Q: What are the two sequences?

A: The target is an ester cyclase from Neoroseomonas eburnea, possibly just one domain of it: MARIRAAFPDWREEIEEVVFEADRIVVRYVSTGTQDGPFLDRPPSGAKVRVDGISIFRIADGRIAEQWCLIDDLAFFQQIRQGAG

The starting binder is an antibody Fv with a heavy chain (HC) and a light chain (LC): VH: DVQLQESGPSLVKPSQTLSLTCSVTGDSIERGIWSWIRKFPGNRLEYMGFVIGERLIYYNPSLKSRISITRDTSKNQYYLDLNSVTTEDTATYYCANLYLGYWGQGTLVTVSA VL: DIVLTQSPATLSVTPGNSVSLSCRASQSVSNYLHWYQQKSHESPRLLIKYASTLESGIPSRFSGSGSGTDFTLSINSVETEDFGMYFCQQSGGSNMTFGGGTKLEIK

Modelled complex:
Amino acid sequence: MARIRAAFPDWREEIEEVVFEADRIVVRYVSTGTQDGPFLDRPPSGAKVRVDGISIFRIADGRIAEQWCLIDDLAFFQQIRQGAG
Amino acid sequence: DVQLQESGPSLVKPSQTLSLTCSVTGDSIERGIWSWIRKFPGNRLEYMGFVIGERLIYYNPSLKSRISITRDTSKNQYYLDLNSVTTEDTATYYCANLYLGYWGQGTLVTVSA
Amino acid sequence: DIVLTQSPATLSVTPGNSVSLSCRASQSVSNYLHWYQQKSHESPRLLIKYASTLESGIPSRFSGSGSGTDFTLSINSVETEDFGMYFCQQSGGSNMTFGGGTKLEIK
């Protein structure tokens, strides 16, 4: 996470949908950013990325007890590769 | 026990940004879901948004163009900024953890010239 | 958004009598409906979660019932400390919404 923010200083994550179900919170979100720093042996490219993700949180006693997530890493790496050439 | 306390100005001029702080004691804001809710004159409540975990933030779509919720985990605080306010934004603003059932005392913010 | 309609807007009751407060949802929220009490100069207090589960520390004279779209908060033998506002809140959809409230006042 800290590595992404170093390479993508404008990195932000926005929830597109949320579903509340008992002690579960399911979010579909989009992560966006511009590669303004080096990342994974690639120089700054100016590539703009948009990556989908899903997280499922379980809440117990008002706290996050568990978290599961799935992120579209393939789309992320493809967008970085295309931006860098 | 968890406690929440709102702070910030009680008077904001139209077109300015309303900025509030929620200070949380008794728990880490990284471990829960922390909300902003407002109560208008006439007792209508509106859920404004929440932060969950370290970085995921939800905004009520009706406010999405004007609202920002941020956090500072080192101070155990989270924040509300509401841009371009009008007199219709006059309300009592609460921070809350709805899963614990805990709310702050609320702070009345009046938007007036 | 799911609209929650509470009725009546105001309910006058003599202490010792029982009352029921209604909350109707514009679409099903299953049992994800919660009840709060808010007295003057206080923050809301959670009474009932998930339609019928009494929150710890809440007196047993409070009870909740219903599912789907029609929900009821019941107070058996109202005490003077029960006067104030009551709100329903749903968490069964894509955002949380609140009802307009019922004011419980002394007759």
């Amino acid at each position: 996470m800290a590595r992404i923010r170093a390479a993508f200083p404008d990195w932000r994550e926005e929830i597109e949908e949320v579903v509340f179900e008992a002690d579960r919170i399911v979010v579909r979100y989009v992560s966006t950013g511009t590669q303004d720093g080096p990342f994974l042996d690639r120089p700054p490219s100016g590539a703009k990325v948009r990556v989908d993700g899903i997280s499922i949180f379980r809440i117990a006693d008002g706290r996050i007890a568990e978290q599961w997530c799935l992120i579209d890493d393939l789309a992320f790496f493809q967008q970085i590769r295309q931006g860098a050439g | 026990d968890v406690q929440l306390q709102e702070s910030g100005p009680s008077l904001v001029k139209p077109s300015q940004t309303l900025s509030l702080t929620c200070s949380v004691t008794g728990d880490s804001i990284e471990r829960g879901i922390w909300s902003w809710i407002r109560k208008f004159p006439g007792n209508r409540l509106e859920y404004m948004g929440f932060v969950i975990g370290e970085r995921l933030i939800y905004y009520n779509p009706s406010l999405k163009s004007r609202i920002s919720i941020t956090r500072d985990t080192s101070k155990n605080q989270y924040y509300l900024d509401l841009n371009s306010v009008t007199t219709e934004d006059t309300a009592t603003y609460y921070c809350a953890n709805l899963y614990l059932g805990y709310w702050g005392q609320g702070t009345l913010v009046t938007v007036s010239a | 958004d799911i609209v929650l309609t509470q009725s009546p807007a105001t309910l006058s009751v003599t202490p010792g009598n029982s009352v029921s407060l209604s909350c109707r949802a514009s679409q099903s929220v299953s049992n994800y409906l919660h009840w709060y009490q808010q007295k003057s100069h206080e923050s809301p207090r959670l009474l009932i979660k998930y339609a019928s589960t009494l929150e710890s520390g809440i007196p047993s004279r409070f009870s909740g019932s219903g599912s789907g779209t029609d929900f009821t908060l019941s107070i058996n033998s109202v005490e003077t400390e029960d006067f104030g506002m009551y709100f329903c809140q749903q968490s069964g959809g894509s955002n949380m919404t609140f009802g307009g409230g019922t004011k419980l006042e002394i007759k």

Q: Where does it sit?

A: Across the target's strands, on a hydrophobic patch that includes I15, F20, I25, F57, I59 and I64, bordered by E13, E21 and R63. Numbering is sequential along each chain, and residues without HC or LC belong to the target. All structures and outcomes here are computed, with a model's assessment of the interface standing in for an assay. Each step is compared with the template, the best design up to that point.

Q: What comes of L to E at HC position 56?

A: The design ranks worse, and the starting template stays. In CDR-H2, HC L56 nestles against E13, I15, Y29 and F57. With glutamate, the model cannot place the binder reliably. A negative charge probably fits badly among hydrophobic side chains and next to E13.

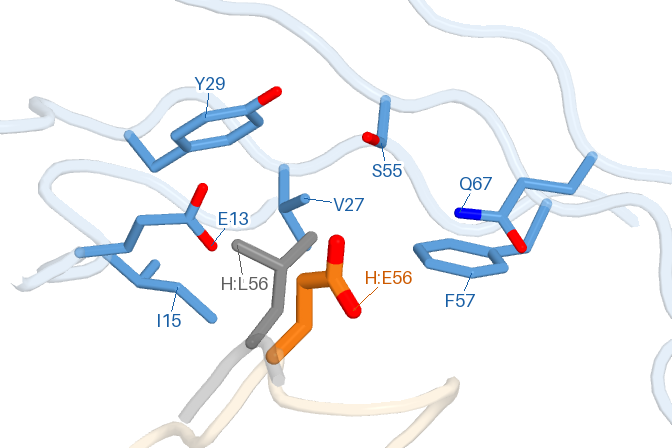
HC L56E near target E13, I15, Y29 and F57, with the old side chain gray, the new one orange and target residues blue. In every panel, a dashed line is a polar contact in that particular model; the text goes by what most predictions agree on, which may be fewer bonds.

Q: And G to V at HC position 32?

A: This is a poorer predicted binder, so it is dropped. The CDR-H1 glycine only grazes G62, R63 and I64, while valine presses against R63. HC I33 gains contact with I59, but HC R31, HC F50 and HC I52 lose their packing on R63, I15 and I64, respectively. The branched side chain may push the loops out of place.

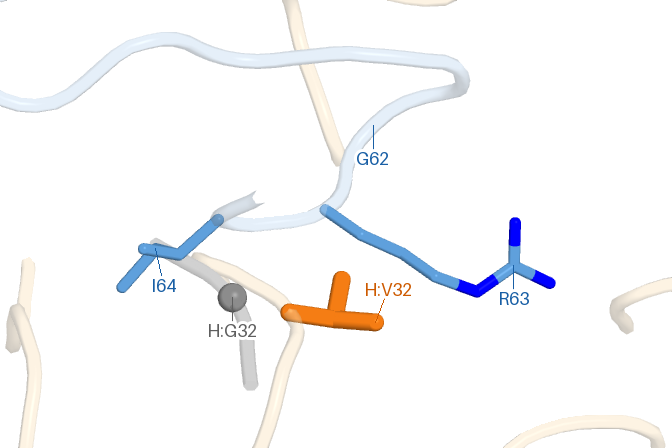
HC G32V beside target G62, R63 and I64.

Q: How about R to N at HC position 55, with Y to M at HC position 99?

A: Predicted affinity increases, and both enter the template. In CDR-H2, the arginine skims M1, R5 and E13, and asparagine skims only R5 and E13. In CDR-H3, the tyrosine lies against I25 and I59, whereas methionine meets F20 and G62. HC I57 gains a backbone hydrogen bond to E13, and LC Y32 loses its packing on A22. Less positive charge near R5 could help, as could a flexible side chain on the hydrophobic patch, but the effects cannot be separated.

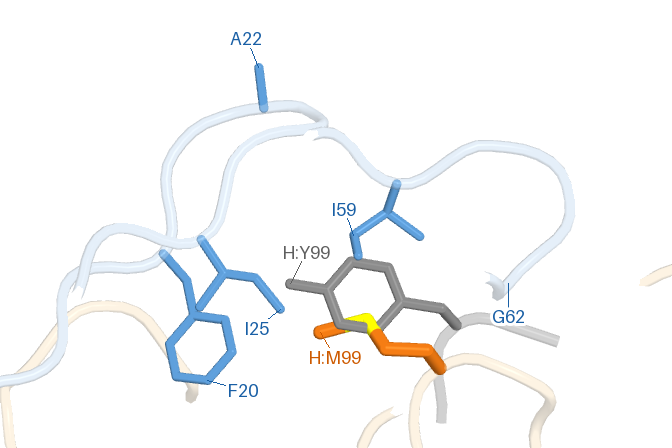
HC Y99M among target F20, A22, I25, I59 and G62.

Q: What does G to W at HC position 53 do?

A: The rank is about the same, and the template keeps glycine. That CDR-H2 residue hardly reaches F57 and I64. Tryptophan covers both, along with Q67, and HC L100 picks up R63. There seems to be room for a ring, but the added contact brings no predicted gain.

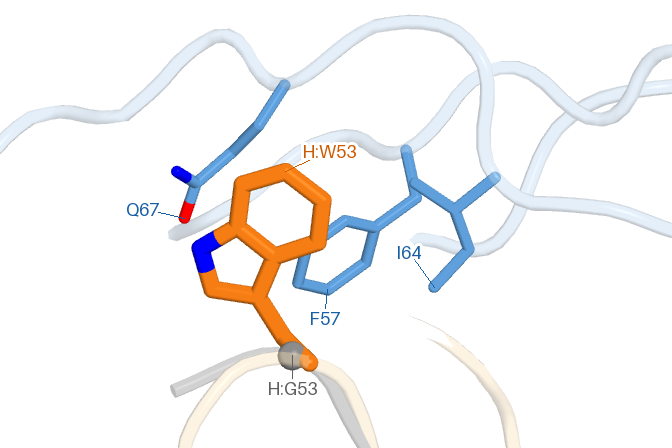
HC G53W with target F57, I64 and Q67.

Q: What about I to Y at HC position 57, with S to W at LC position 94?

A: The pair is expected to hurt, and neither is kept. HC I57 forms backbone hydrogen bonds with E13 and I15, like a neighboring strand, and tyrosine retains only the one to I15. In CDR-L3, serine brushes V18, while tryptophan leans on E17. HC M99 also reaches I59. Disturbed backbone pairing is a plausible cause, though either ring could be responsible.

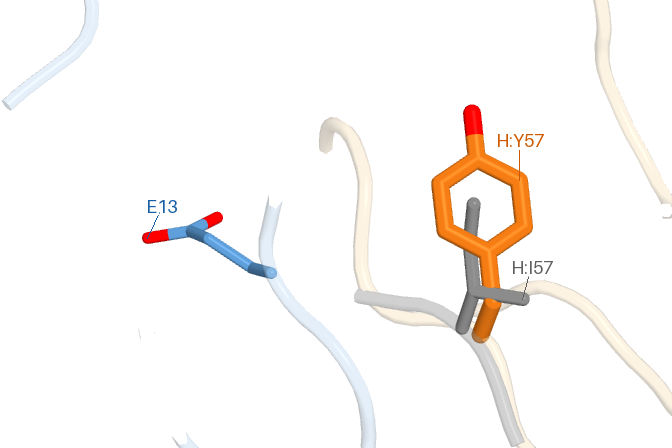
HC I57Y next to target E13.

Q: And E to D at HC position 54, with S to T at LC position 91?

A: Predicted binding hardly changes, so the template stands. The CDR-H2 glutamate rests on M1, while the shorter aspartate only skirts M1, R5 and E13. In CDR-L3, threonine meets F20 just as serine does. Both replacements preserve the chemistry, which may be why they matter little.

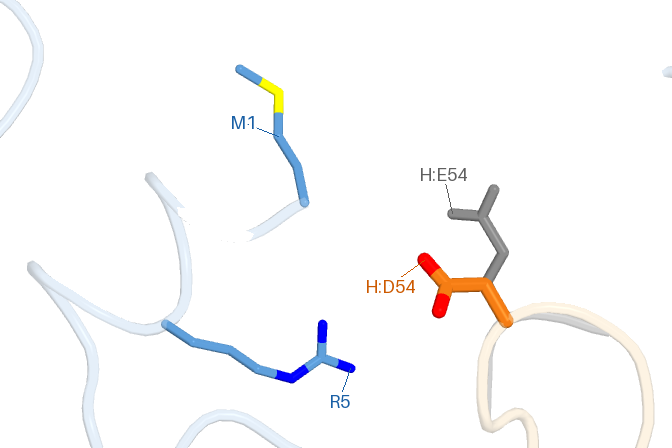
HC E54D near target M1 and R5.

Q: How does R to K at HC position 31 fare, with Y to A at HC position 58?

A: By the model, this design is less likely to bind, and it is set aside. HC R31, in CDR-H1, sits near the similarly charged R63 and makes a backbone hydrogen bond to I64. Lysine keeps the charge but scarcely contacts either. In CDR-H2, the tyrosine covers I15 and V18, and alanine only I15. HC Y59 also loses E14, and the framework residue HC K64 loses its salt bridge to E16. Both areas appear to loosen, so the blame is unresolved.

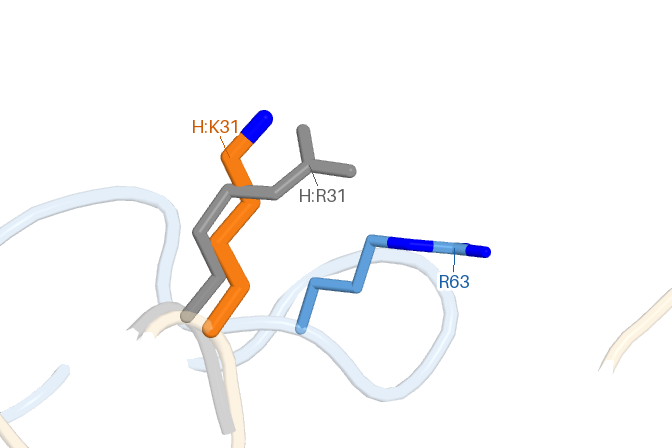
HC R31K beside target R63.

Q: What happens with Y to K at LC position 32?

A: It gives a better predicted binder and becomes the template. The CDR-L1 tyrosine lies against E21 and hydrogen-bonds to it and to the A22 backbone. Lysine packs against F20 and E21, hydrogen-bonds to the F20 backbone and forms a salt bridge with E21. HC M99 also gains I59. A long, positive side chain likely suits this spot because it can pair with the acid while its carbon chain rests on the target.

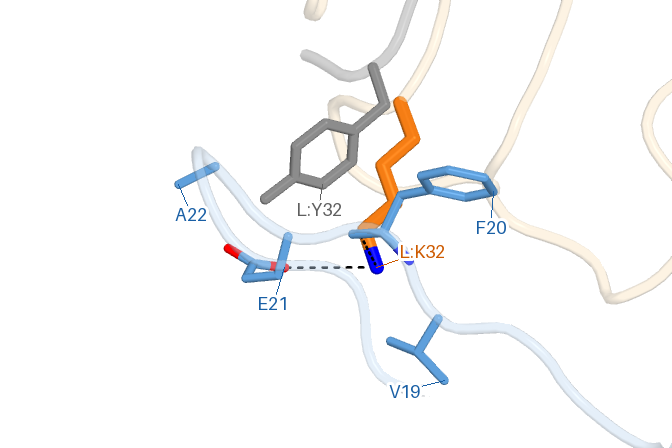
LC Y32K with target V19, F20, E21 and A22.

Q: And I to V at HC position 57, with G to Y at LC position 93?

A: The design ranks better, and both carry forward. Valine keeps the backbone bonds to E13 and I15 and adds packing against E14. In CDR-L3, glycine faintly contacts V18, while tyrosine has no consistent target contact. The contacts point to a snugger fit of the smaller valine, but an indirect effect of the tyrosine remains possible.

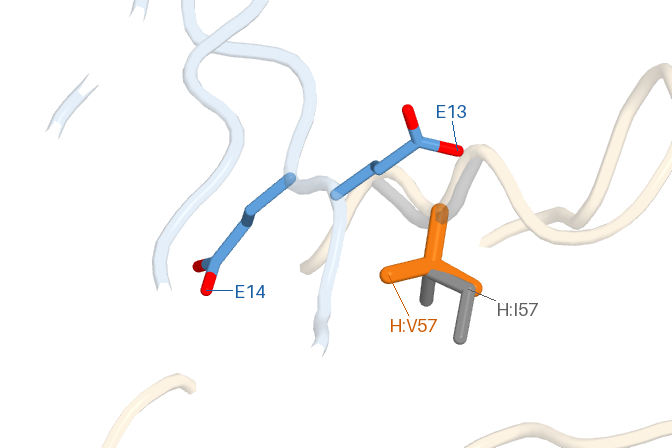
HC I57V alongside target E13 and E14.

Q: What does S to M at LC position 91 do?

A: Predicted affinity stays about level, so serine remains. Both side chains lie against F20, and HC E54 loses M1. The longer side chain finds no new partner.

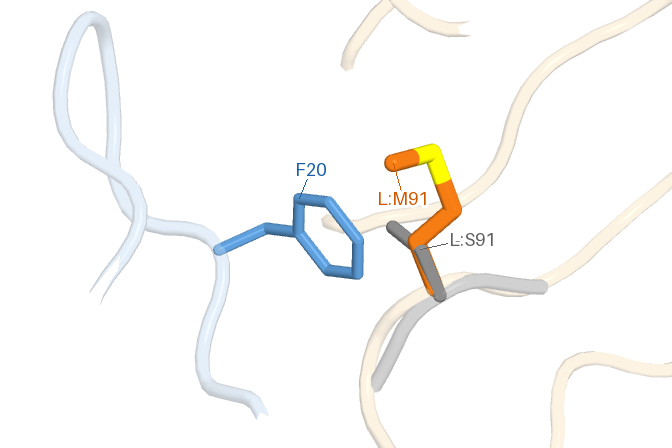
LC S91M against target F20.

Q: And R to L at HC position 31?

A: It is expected neither to help nor to hurt, and the template is unchanged. Leucine removes the positive charge near R63, keeps the backbone bond to I64 and packs against that residue too. The apparent repulsion may therefore cost little.

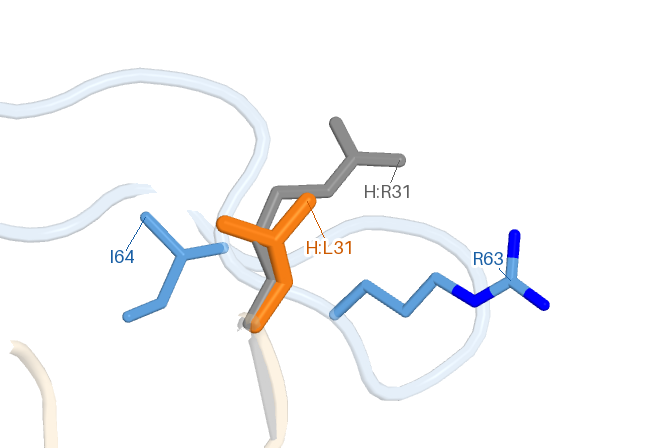
HC R31L near target R63 and I64.

Q: What about R to I at HC position 31, with M to Y at HC position 99?

A: Predicted affinity decreases, and both are discarded. Isoleucine packs against R63 and keeps the backbone bond to I64. Tyrosine retains the methionine's contacts with I25 and I59, adding F20 and a hydrogen bond to the A22 backbone, but HC L98 loses F20. The ring may displace its neighbor. Leucine's neutral result at HC position 31 casts suspicion on the tyrosine, without clearing the isoleucine.

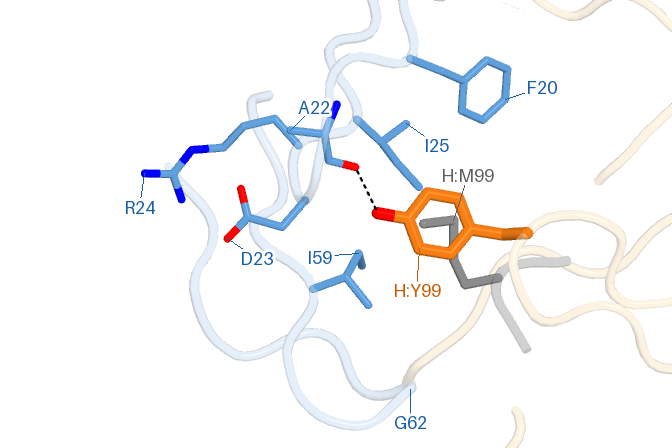
HC M99Y among target F20, A22, I25, I59 and G62.

Q: How about L to I at HC position 98, with K to N at LC position 32?

A: This ranks far worse, and the template holds. The short, neutral asparagine only grazes F20, giving up lysine's hydrogen bond there and its salt bridge to E21. In CDR-H3, isoleucine keeps leucine's F20 contact and adds I25. Nearby packing reshuffles: HC I33 trades I25 for I64, HC I52 loses both, and HC Y58 gains V18. Losing the lysine probably matters, given its earlier benefit alone, but the isoleucine may contribute.

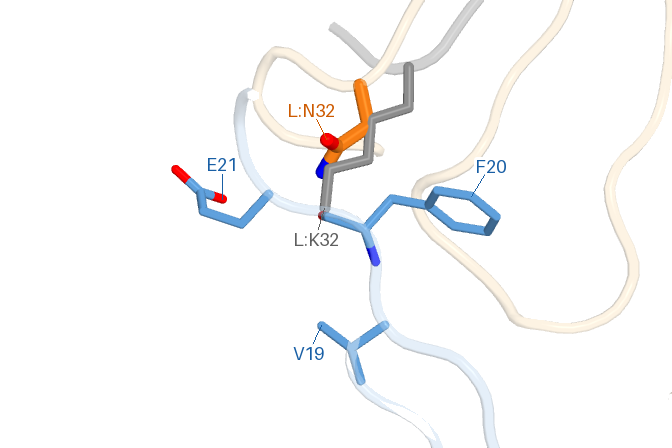
LC K32N with target V19, F20 and E21.

Q: And R to W at HC position 31, with S to F at LC position 91?

A: The model sees little difference, so neither is adopted. Tryptophan keeps the backbone bond to I64 and packs there, as leucine does. Phenylalanine meets F20, like serine. HC M99 gains G62, and HC E54 loses M1. Both positions appear to accept bulk without profiting from it.

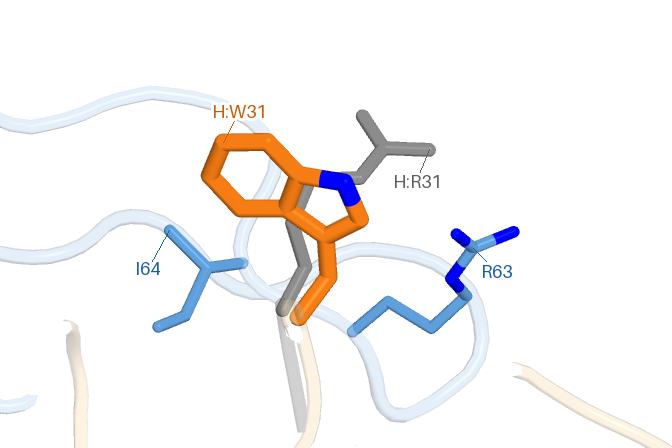
HC R31W beside target R63 and I64.

Q: What comes of E to A at HC position 54, with V to I at HC position 57?

A: The result is a poorer predicted binder, which is not kept. Alanine loses the glutamate's M1 contact. Isoleucine preserves the backbone bonds to E13 and I15 but loses valine's packing on E14. HC I52 also leaves I64, while HC R31 gains packing on R63. Since the M1 contact disappears in neutral steps too, the isoleucine is the likelier cause, though losing the acid could count.

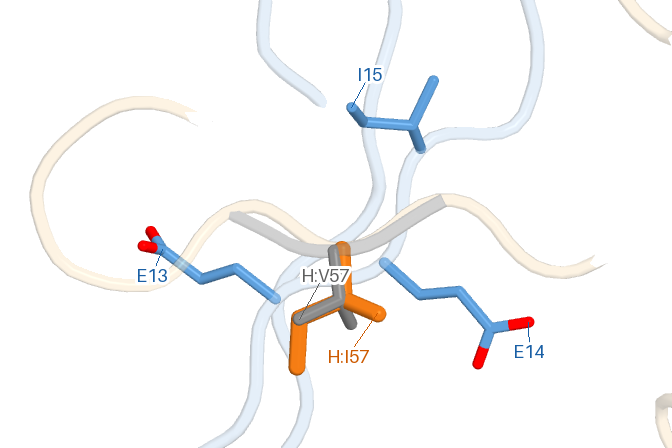
HC V57I alongside target E13, E14 and I15.

Q: What does D to E at HC position 27 do?

A: It ranks roughly level, and aspartate stays. Either acid in this CDR-H1 position forms a salt bridge with R63, and glutamate adds packing there. Elsewhere, HC I33 and HC M99 take over F20 from HC L98, HC M99 trades I59 for G62, and HC E54 loses M1. The preserved charge pair may explain the similar result.

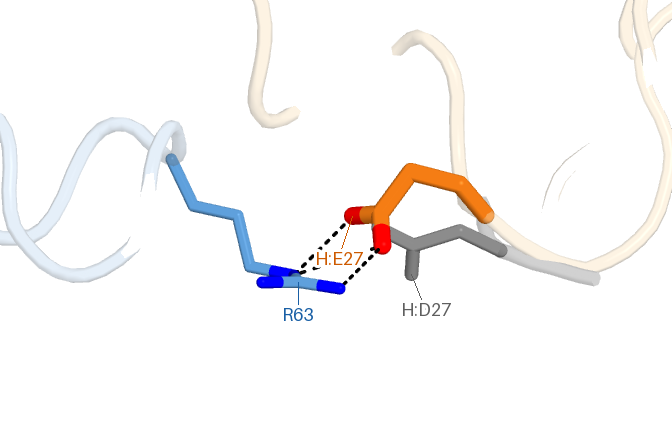
HC D27E near target R63.

Q: And S to I at LC position 91?

A: Predicted binding is essentially unchanged, so the template keeps serine. Isoleucine also rests on F20, and its greater hydrophobicity seems to add nothing.

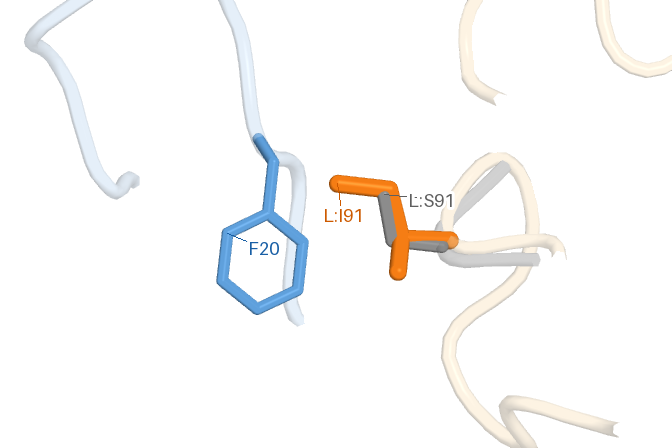
LC S91I against target F20.

Q: Which design is best overall?

A: The template with HC R55N, HC I57V, HC Y99M, LC Y32K and LC G93Y. It ranks far better than the start, with a confidently predicted interface: VH: DVQLQESGPSLVKPSQTLSLTCSVTGDSIERGIWSWIRKFPGNRLEYMGFVIGENLVYYNPSLKSRISITRDTSKNQYYLDLNSVTTEDTATYYCANLMLGYWGQGTLVTVSA VL: DIVLTQSPATLSVTPGNSVSLSCRASQSVSNKLHWYQQKSHESPRLLIKYASTLESGIPSRFSGSGSGTDFTLSINSVETEDFGMYFCQQSGYSNMTFGGGTKLEIK

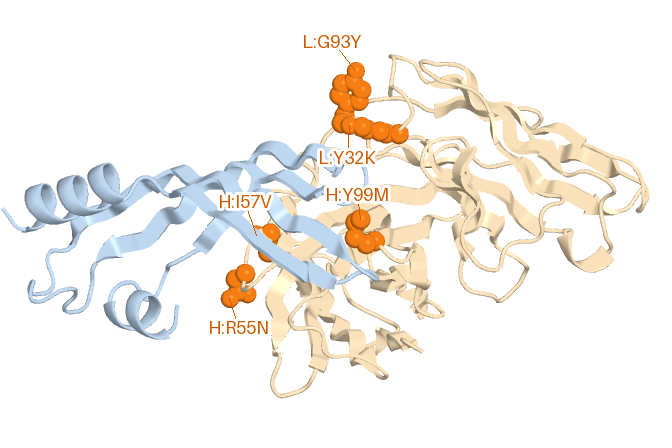
The whole final complex, with the target pale blue, the binder pale orange and side chains that differ from the start as orange spheres.

Q: What does this target want from a binder?

A: The predictions favor hydrophobic packing in the middle and complementary charges around it. HC L56 against I15, Y29 and F57, and lysine at LC position 32 against E21, have the clearest support. HC F50, HC I52, HC L98 and LC M96 also cover the hydrophobic patch, while HC D27 pairs with R63 and HC K64 with E14 and E16.

On evidence from paired replacements, the model prefers a compact valine at HC position 57, with backbone bonds to E13 and I15, and a flexible methionine at HC position 99, over I25 and I59. Extra bulk at HC positions 31 and 53 or LC position 91 brings no predicted gain. The predictions argue against an acid at HC position 56, valine in place of HC G32 and, less directly, trimming HC Y58 or shortening and neutralizing LC K32.